Student: The target is arsenate reductase ArsC from Methanobacteriales: MEKERVLFMCIHNAARSQMAEGLFRDLYGDIFDVYSAGSEPHTVDPLAIKCMEDIGIDISHHRSKSLKEFEGQEFDYVVTVCGNPYNACPFFVGGKKYFKQPFEDPSVFEGTEEEKFELFLKIRDELREWLEDLYYSYMIPNDESCNFSGELEGCCGPRDKEFSCR

The starting minibinder is: NEAIMTYRNFYLQMLSAYEEAKRYAEGRDRMRRIFADFMAKNDPAMQAIITSIYDRFMTRFRRKFAAELAQ

Computed backbone of the complex, before any changes:
């Protein structure tokens, strides 16, 4: 059986989507092939590497990648974790199911270095919790994850998650 | 497959109760009742999985409660 493919996205692929990739691979990498990318790739934020190491997950070898590297490929799940008031998050055409959950961008936080690191830790923990919720709600392989108690649309994201299907 | 469906069902019931617990004191009691019901109906291997999930929700709940008390 080939593993299902999951792509995590944000704008820069420097913090949030990198942490999401690392967390999801740590939790479910024996079931999924996990990737991340951005529309405007930068470099992996050193604070993302540091906060992931704090829980024993090594992402020091991760690279920020452009969505263009994945053009023409299909993913079973495309998950967008960026968000701002201007809705600048990228969209990737090759997904079967789309989810979107905005997380604050810790890389642009204005405060002390310690306050900024604390925000990375908070976002990491919120991501981990949300990824578990996502997995159990919608991503268990080889079950009928699309048949929620009589609803037919659950696999593409509920209607209350319009951003996941745009 | 049957084992996955059992602890998935437990997880989703816990998630529902956790969301209620953010609004009502009785939410923790509902979480405990769901846990007790699943423990009573399942073998020791499944009980270990259910306990692990329960502990993660209780940790999530305690963290949320602590943040609210800091306000």
């Amino acid at each position: 059986m080939e593993k299902e493919r999951v792509l995590f996205m944000c704008i820069h692929n420097a913090a949030r989507s990198q942490m999401a990739e690392g967390l999801f691979r740590d939790l479910y990498g024996d079931i999924f092939d996990v990737y991340s990318a951005g529309s405007e790739p930068h470099t992996v934020d050193p604070l993302a590497i540091k906060c992931m190491e704090d829980i024993g997950i090594d992402i020091s070898h991760h690279r920020s990648k452009s969505l263009k590297e994945f053009e023409g490929q299909e993913f079973d799940y495309v998950v967008t974790v960026c968000g701002n008031p201007y809705n600048a998050c990228p969209f990737f055409v090759g997904g079967k199911k789309y989810f979107k959950q905005p997380f604050e961008d810790p890389s642009v936080f204005e405060g002390t270095e310690e306050e900024k690191f604390e925000l990375f830790l908070k976002i990491r923990d919120e991501l981990r919790e949300w990824l578990e919720d996502l997995y159990y709600s919608y991503m268990i392989p080889n079950d009928e994850s699309c048949n929620f108690s009589g609803e037919l649309e659950g696999c593409c994201g509920p209607r209350d998650k319009e951003f996941s299907c745009r | 497959n049957e084992a996955i469906m059992t602890y998935r069902n437990f997880y989703l019931q816990m998630l529902s109760a956790y969301e209620e617990a953010k609004r009502y004191a009785e939410g923790r009691d509902r979480m405990r009742r769901i846990f007790a019901d699943f423990m009573a109906k399942n073998d020791p291997a499944m009980q270990a999985i259910i306990t692990s999930i329960y502990d993660r929700f209780m940790t999530r709940f305690r963290r949320k409660f602590a943040a609210e008390l800091a306000q």

Tutor: All structures and outcomes here are computed predictions, untested by experiment.

Student: In the binder's first helix, Tyr11 rests against target Glu132, Asp133 and Tyr136, and hydrogen-bonds to Asp133's side chain and backbone. Does Y11N enhance binding?

Tutor: No, predicted binding is greatly diminished, with no reliable docking. Asparagine is probably too short to replace those contacts.

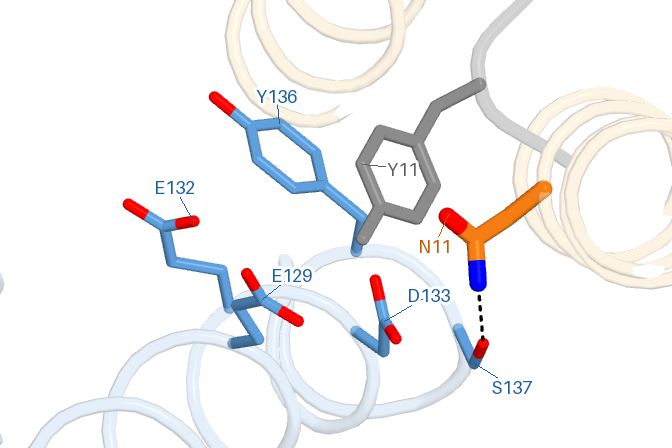
Y11N is shown near target Glu132, Asp133 and Tyr136, with the old side chain gray, the new orange and target residues blue. Here and below, any dashes link polar atoms that lie close in one sampled model; a bond that most other predictions lack is treated as absent in the text.

Student: With Y11H in that same spot, is the complex more or less stable?

Tutor: Much less stable, by prediction, and the binder's placement is uncertain. Histidine's smaller ring may not span the distance to target Asp133.

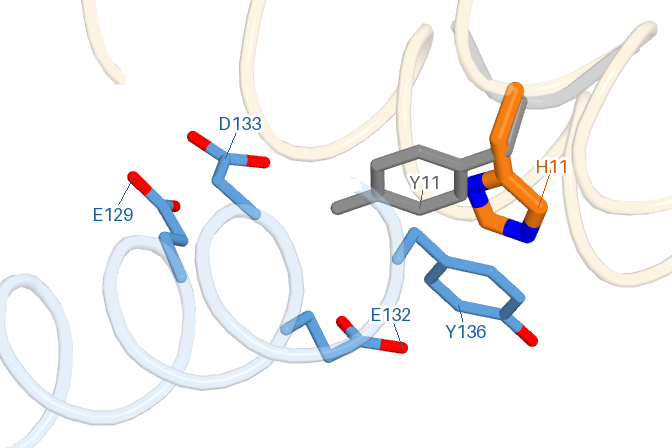
Y11H is overlaid on the template's pose near target Asp133 and Tyr136.

Student: Would Y11F help or hurt the interaction there?

Tutor: It is predicted to hurt badly, leaving no convincing arrangement. Phenylalanine lacks only the hydroxyl, which suggests that hydrogen bonding to target Asp133 is crucial.

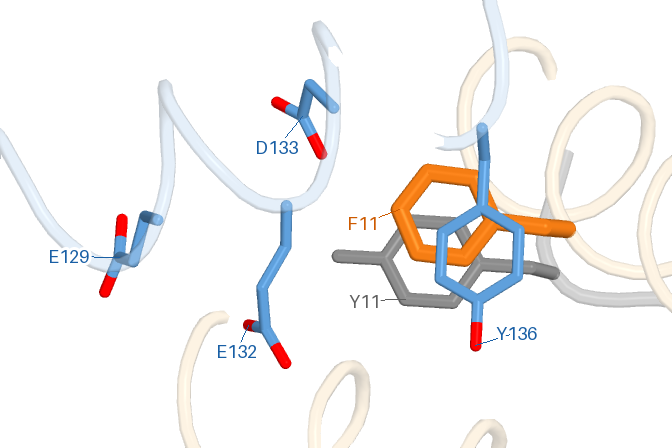
Y11F appears with target Glu132, Asp133 and Tyr136.

Student: Binder Arg63, in the third helix, forms a salt bridge with target Glu129. After R63L, how well does the design bind?

Tutor: Less well, the predictions say. Leucine makes no lasting target contact and the binder shifts, plausibly because the charge pair helps position it.

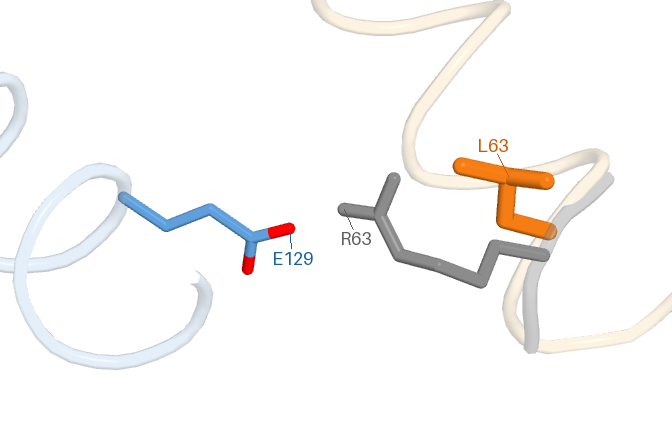
R63L is shown beside target Glu129.

Student: Is binding enhanced by Y11K, replacing the tyrosine that hydrogen-bonds to target Asp133?

Tutor: No, modelled binding drops sharply, and docking is unreliable. Positive charge apparently cannot replace the ring and hydroxyl, even among acidic neighbors.

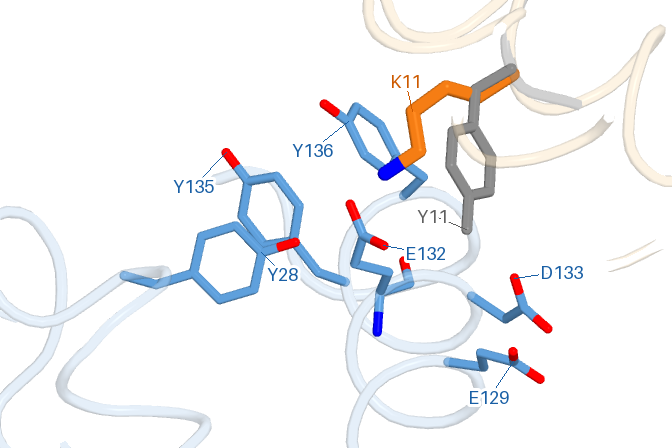
Y11K is overlaid on the template's pose near target Glu129, Glu132 and Asp133.

Student: Binder Arg32, in the second helix, has no persistent target contact. Would R32E make the complex more or less stable?

Tutor: More stable, as modelled, so this design replaces the start as our template. Glu32 has no steady partner either, so contacts don't explain the gain. Reduced positive charge might ease repulsion within the binder.

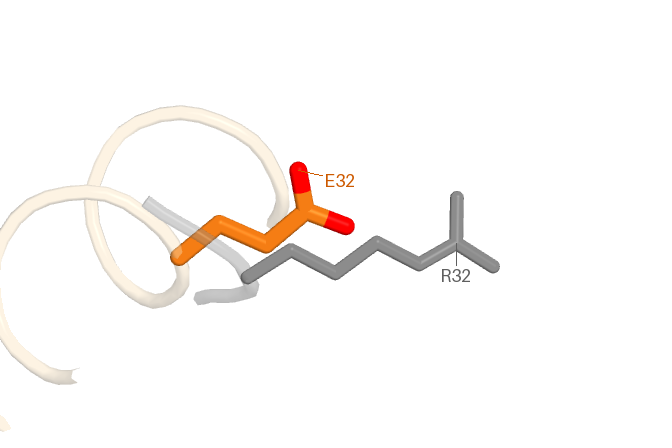
R32E is shown with no target residue close enough to draw.

Student: Leu12, in the binder's first helix, lies against target Tyr136 and Ser137. Would L12Y help or hurt?

Tutor: It is expected to hurt severely. No dependable pose emerges, perhaps because tyrosine is too bulky for that space.

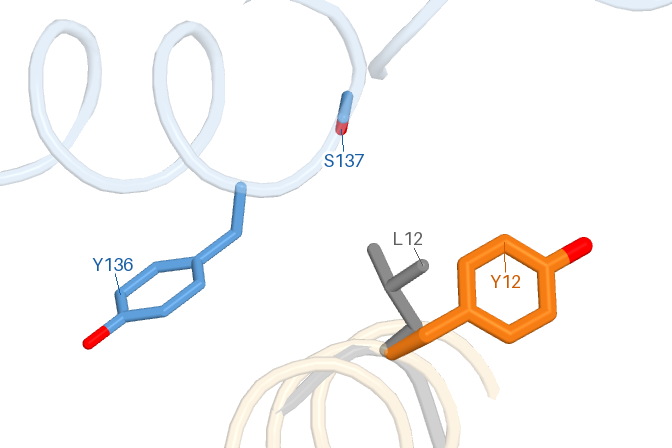
L12Y is overlaid on the template's pose beside target Tyr136 and Ser137.

Student: Binder Ile4, early in the first helix, touches Ile140 in a target loop. How well does the design bind after I4L?

Tutor: Probably better, according to the predictions, and I4L joins R32E in the template. Leu4 touches the same target residue, so its different branching may simply fit that hydrophobic spot better.

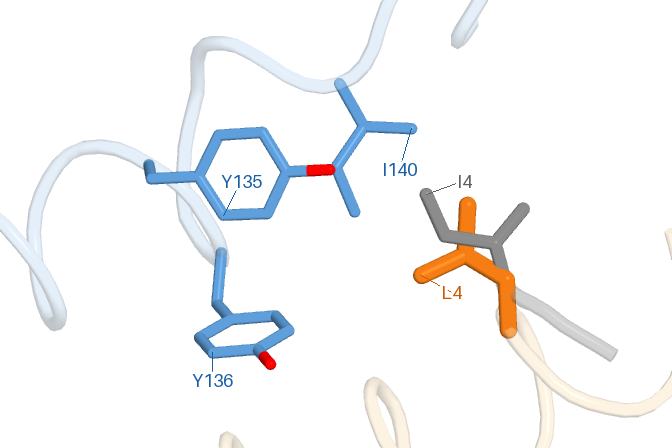
I4L appears with target Tyr135, Tyr136 and Ile140.

Student: Binder Arg56, in the third helix, forms a salt bridge with target Glu132. Does R56H enhance binding?

Tutor: No, computed binding is much diminished. His56 keeps no regular target contact, probably being too short and too rarely charged to pair with the glutamate.

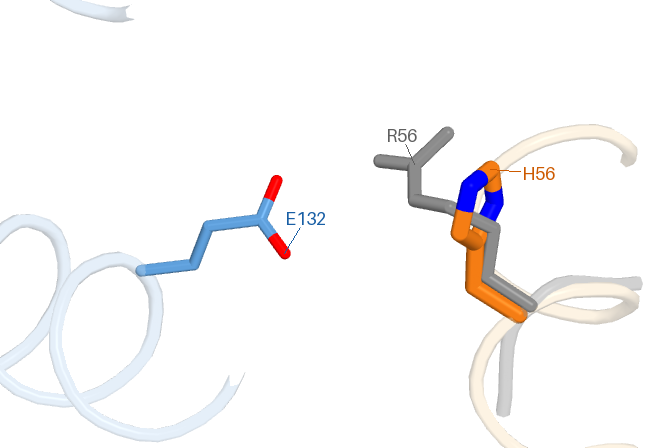
R56H is shown beside target Glu132.

Student: Met5, in the binder's first helix, only grazes target Ile140. With M5R, is the complex more or less stable?

Tutor: About equally stable in the predictions, so the template keeps methionine. Arg5 finds no lasting partner, the binder moves, and its Arg8 loses a salt bridge to target Asp143. The contacts don't explain why this costs so little.

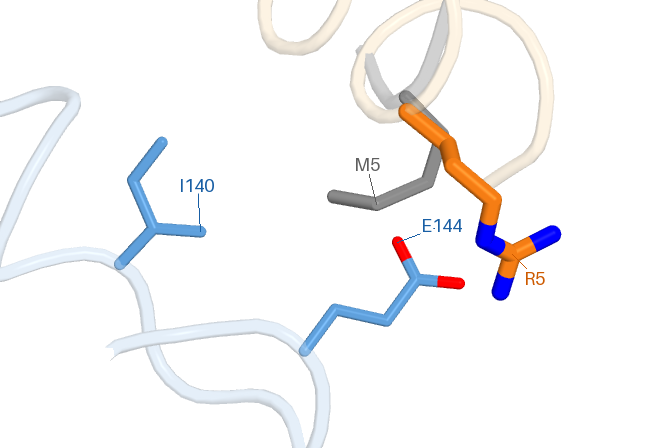
M5R appears with target Ile140 and Glu144.

Student: Would Y11R help or hurt, replacing the ring that lies against target Glu132, Asp133 and Tyr136?

Tutor: The predicted harm is large, with no trustworthy placement. Arginine has length and hydrogen-bond donors, but presumably lacks tyrosine's geometry.

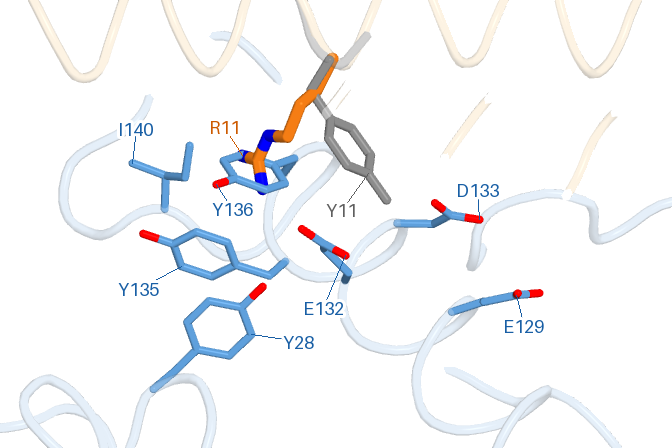
Y11R is overlaid on the template's pose near target Glu132, Asp133 and Tyr136.

Student: Tyr18, in the binder's first helix, makes no consistent target contact. How well does the design bind after Y18D?

Tutor: Far less well, by prediction. Asp18 doesn't engage the target either, but the pose changes and binder Arg60 loses its salt bridge to target Glu129. Aspartate suits helices poorly and may disturb the binder's own fold.

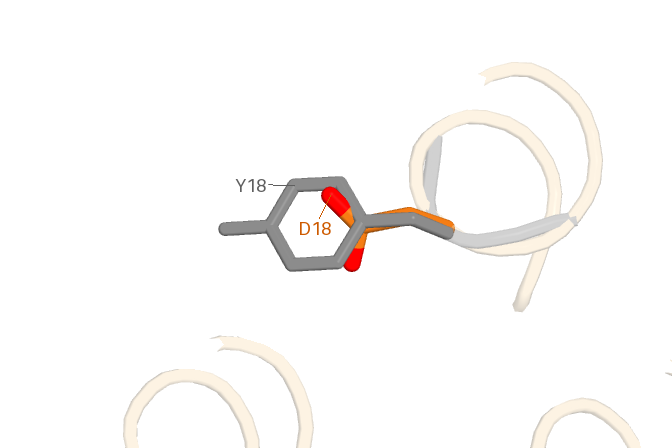
Y18D is shown with the template overlaid on the new pose and no target residue near enough to draw.

Student: Does L12W enhance binding where the binder's leucine meets target Tyr136 and Ser137?

Tutor: No, expected binding falls steeply, and the docking is unresolved. As with tyrosine, a large ring seems to crowd this position.

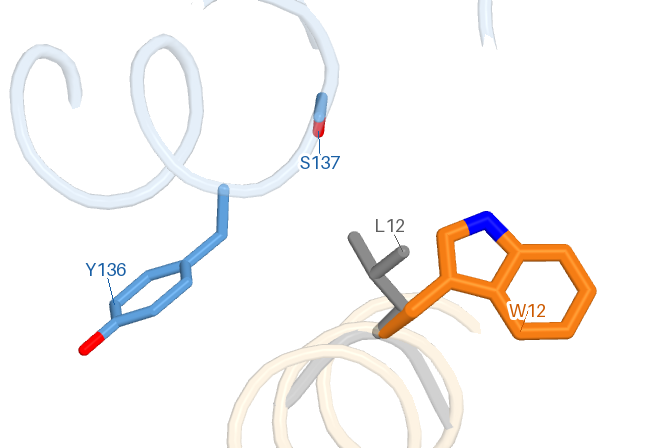
L12W is overlaid on the template's pose beside target Tyr136 and Ser137.

Student: If R56Y replaces the arginine paired with target Glu132, is the complex more or less stable?

Tutor: Far less stable, as computed, with no clear pose. The likely cost is the salt bridge, which neutral tyrosine cannot form.

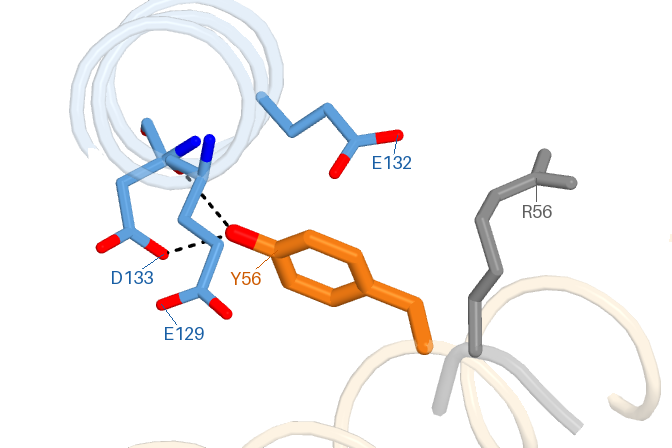
R56Y appears with target Glu129, Glu132 and Asp133.

Student: Leu15, in the binder's first helix, sits against target Asp133. Would L15R help or hurt?

Tutor: It hurts predicted binding greatly, and no credible complex emerges. Despite its complementary charge, arginine may crowd an aspartate already engaged by binder Tyr11 and Arg60.

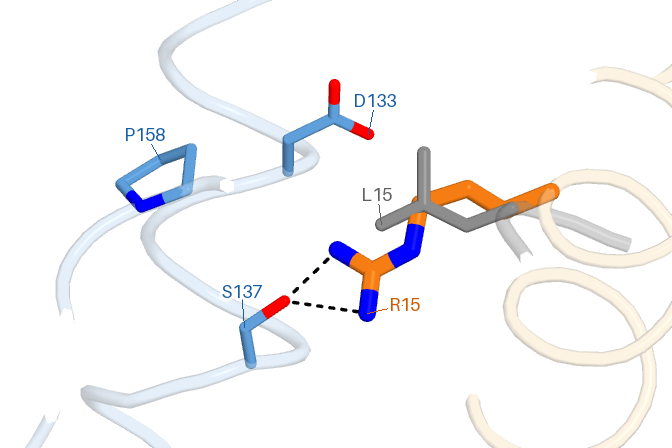
L15R appears with target Asp133, Ser137 and Pro158.

Student: How well does the design bind after R56L, at the position bridging to target Glu132?

Tutor: Much less well, the predictions suggest, and its placement is doubtful. Like histidine and tyrosine, leucine probably lacks the necessary charge and reach.

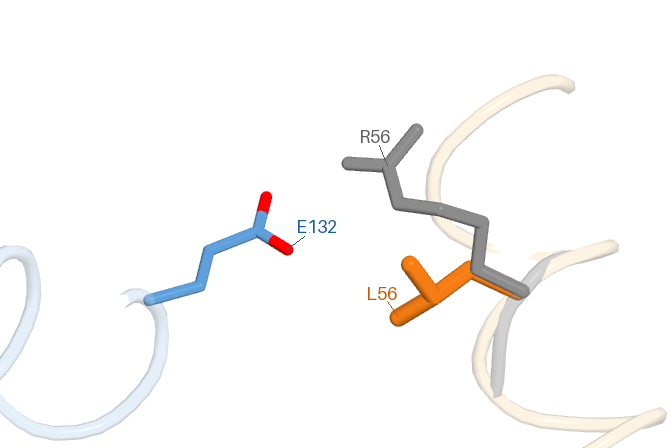
R56L is overlaid on the template's pose beside target Glu132.

Student: Is binding enhanced by Y11M, where tyrosine contacts target Glu132, Asp133 and Tyr136?

Tutor: No, it is predicted to be far weaker, without a settled pose. Methionine offers hydrophobic bulk, but this site appears to need both ring and hydroxyl.

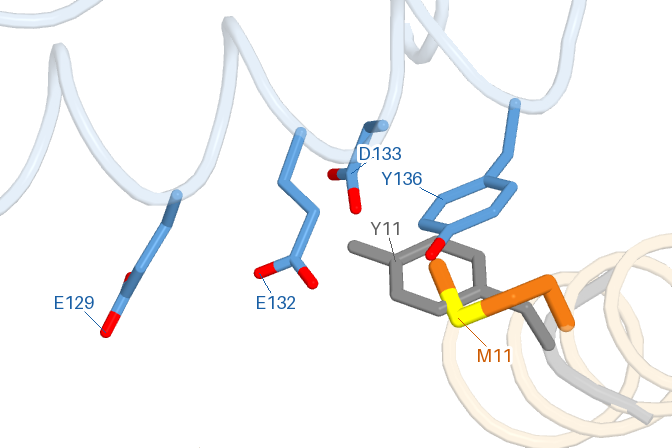
Y11M is overlaid on the template's pose near target Asp133 and Tyr136.

Student: Glu19, in the binder's first helix, touches Arg159 in a target loop. Does E19Y make the complex more or less stable?

Tutor: About equally stable, as modelled, so the template keeps glutamate. The binder repositions and its Tyr19 just brushes target Asp133, suggesting that neither contact contributes much.

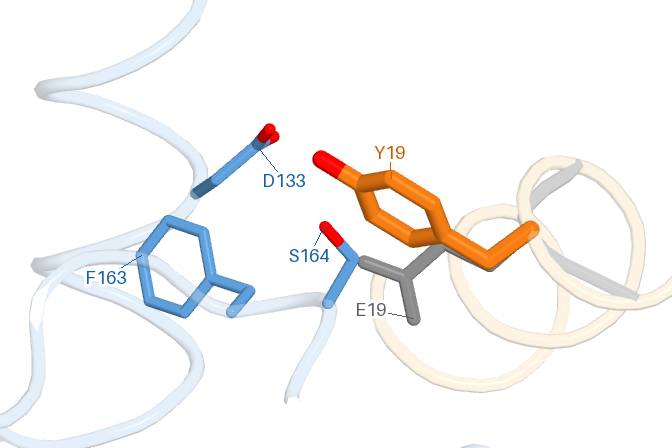
E19Y appears near target Asp133, Phe163 and Ser164, with the template overlaid on the new pose.

Student: Tyr7, in the binder's first helix, leans on target Tyr136. Would Y7E help or hurt?

Tutor: It is predicted to help, and the substitution enters the template. Glu7 still lies against target Tyr136 and adds a hydrogen bond to it, which probably accounts for the gain.

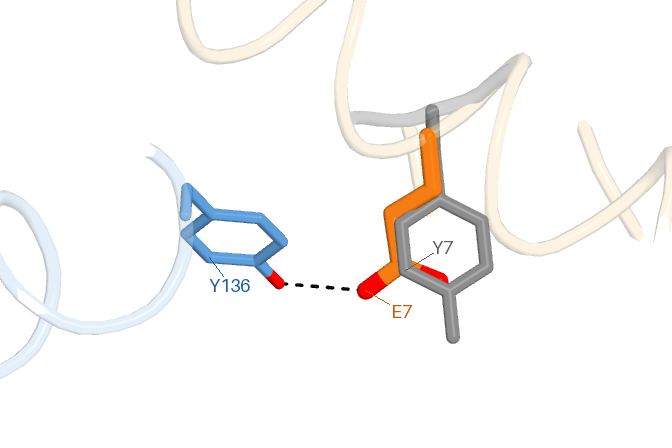
Y7E is shown beside target Tyr136.

Student: Which design is best overall?

Tutor: The one carrying I4L, Y7E and R32E, predicted to bind far better than the start: NEALMTERNFYLQMLSAYEEAKRYAEGRDRMERIFADFMAKNDPAMQAIITSIYDRFMTRFRRKFAAELAQ

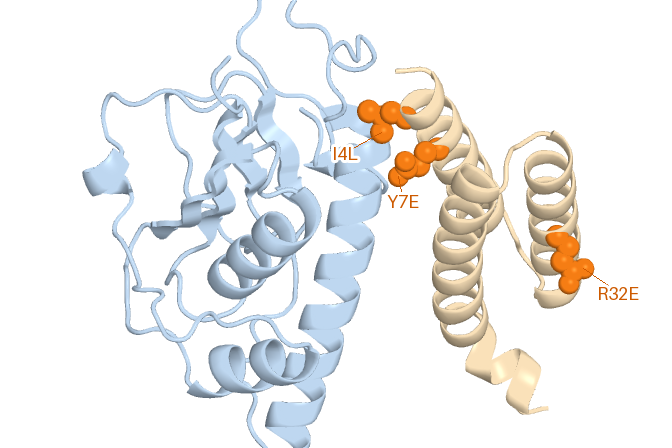
The whole final complex shows the target in pale blue, the binder in pale orange and the substituted side chains as orange spheres.

Student: What does this target want from a binder?

Tutor: The predictions favor a first helix fitted closely against target Asp133 and Tyr136. Binder Tyr11 is central, apparently needing its ring for packing and its hydroxyl for hydrogen bonding. Around it, they favor leucine at binder positions 4, 12 and 15, and a hydrogen-bonding glutamate at 7. Binder Arg8 bonds to the backbone of target Tyr136 and Ser137 and pairs with Asp143, though no substitution tests its importance.

On the binder's third helix, the predictions favor long, positive side chains facing the target's acids: Arg56 with target Glu132, Arg63 with target Glu129, and the unvaried Arg60 with target Glu129 and Asp133. Away from the interface, they prefer glutamate to arginine at binder position 32.

They argue against replacing binder Tyr11, putting large rings at 12 or arginine at 15, removing the charge at 56 or 63, and placing aspartate at 18, which seems to matter even without a lasting target contact.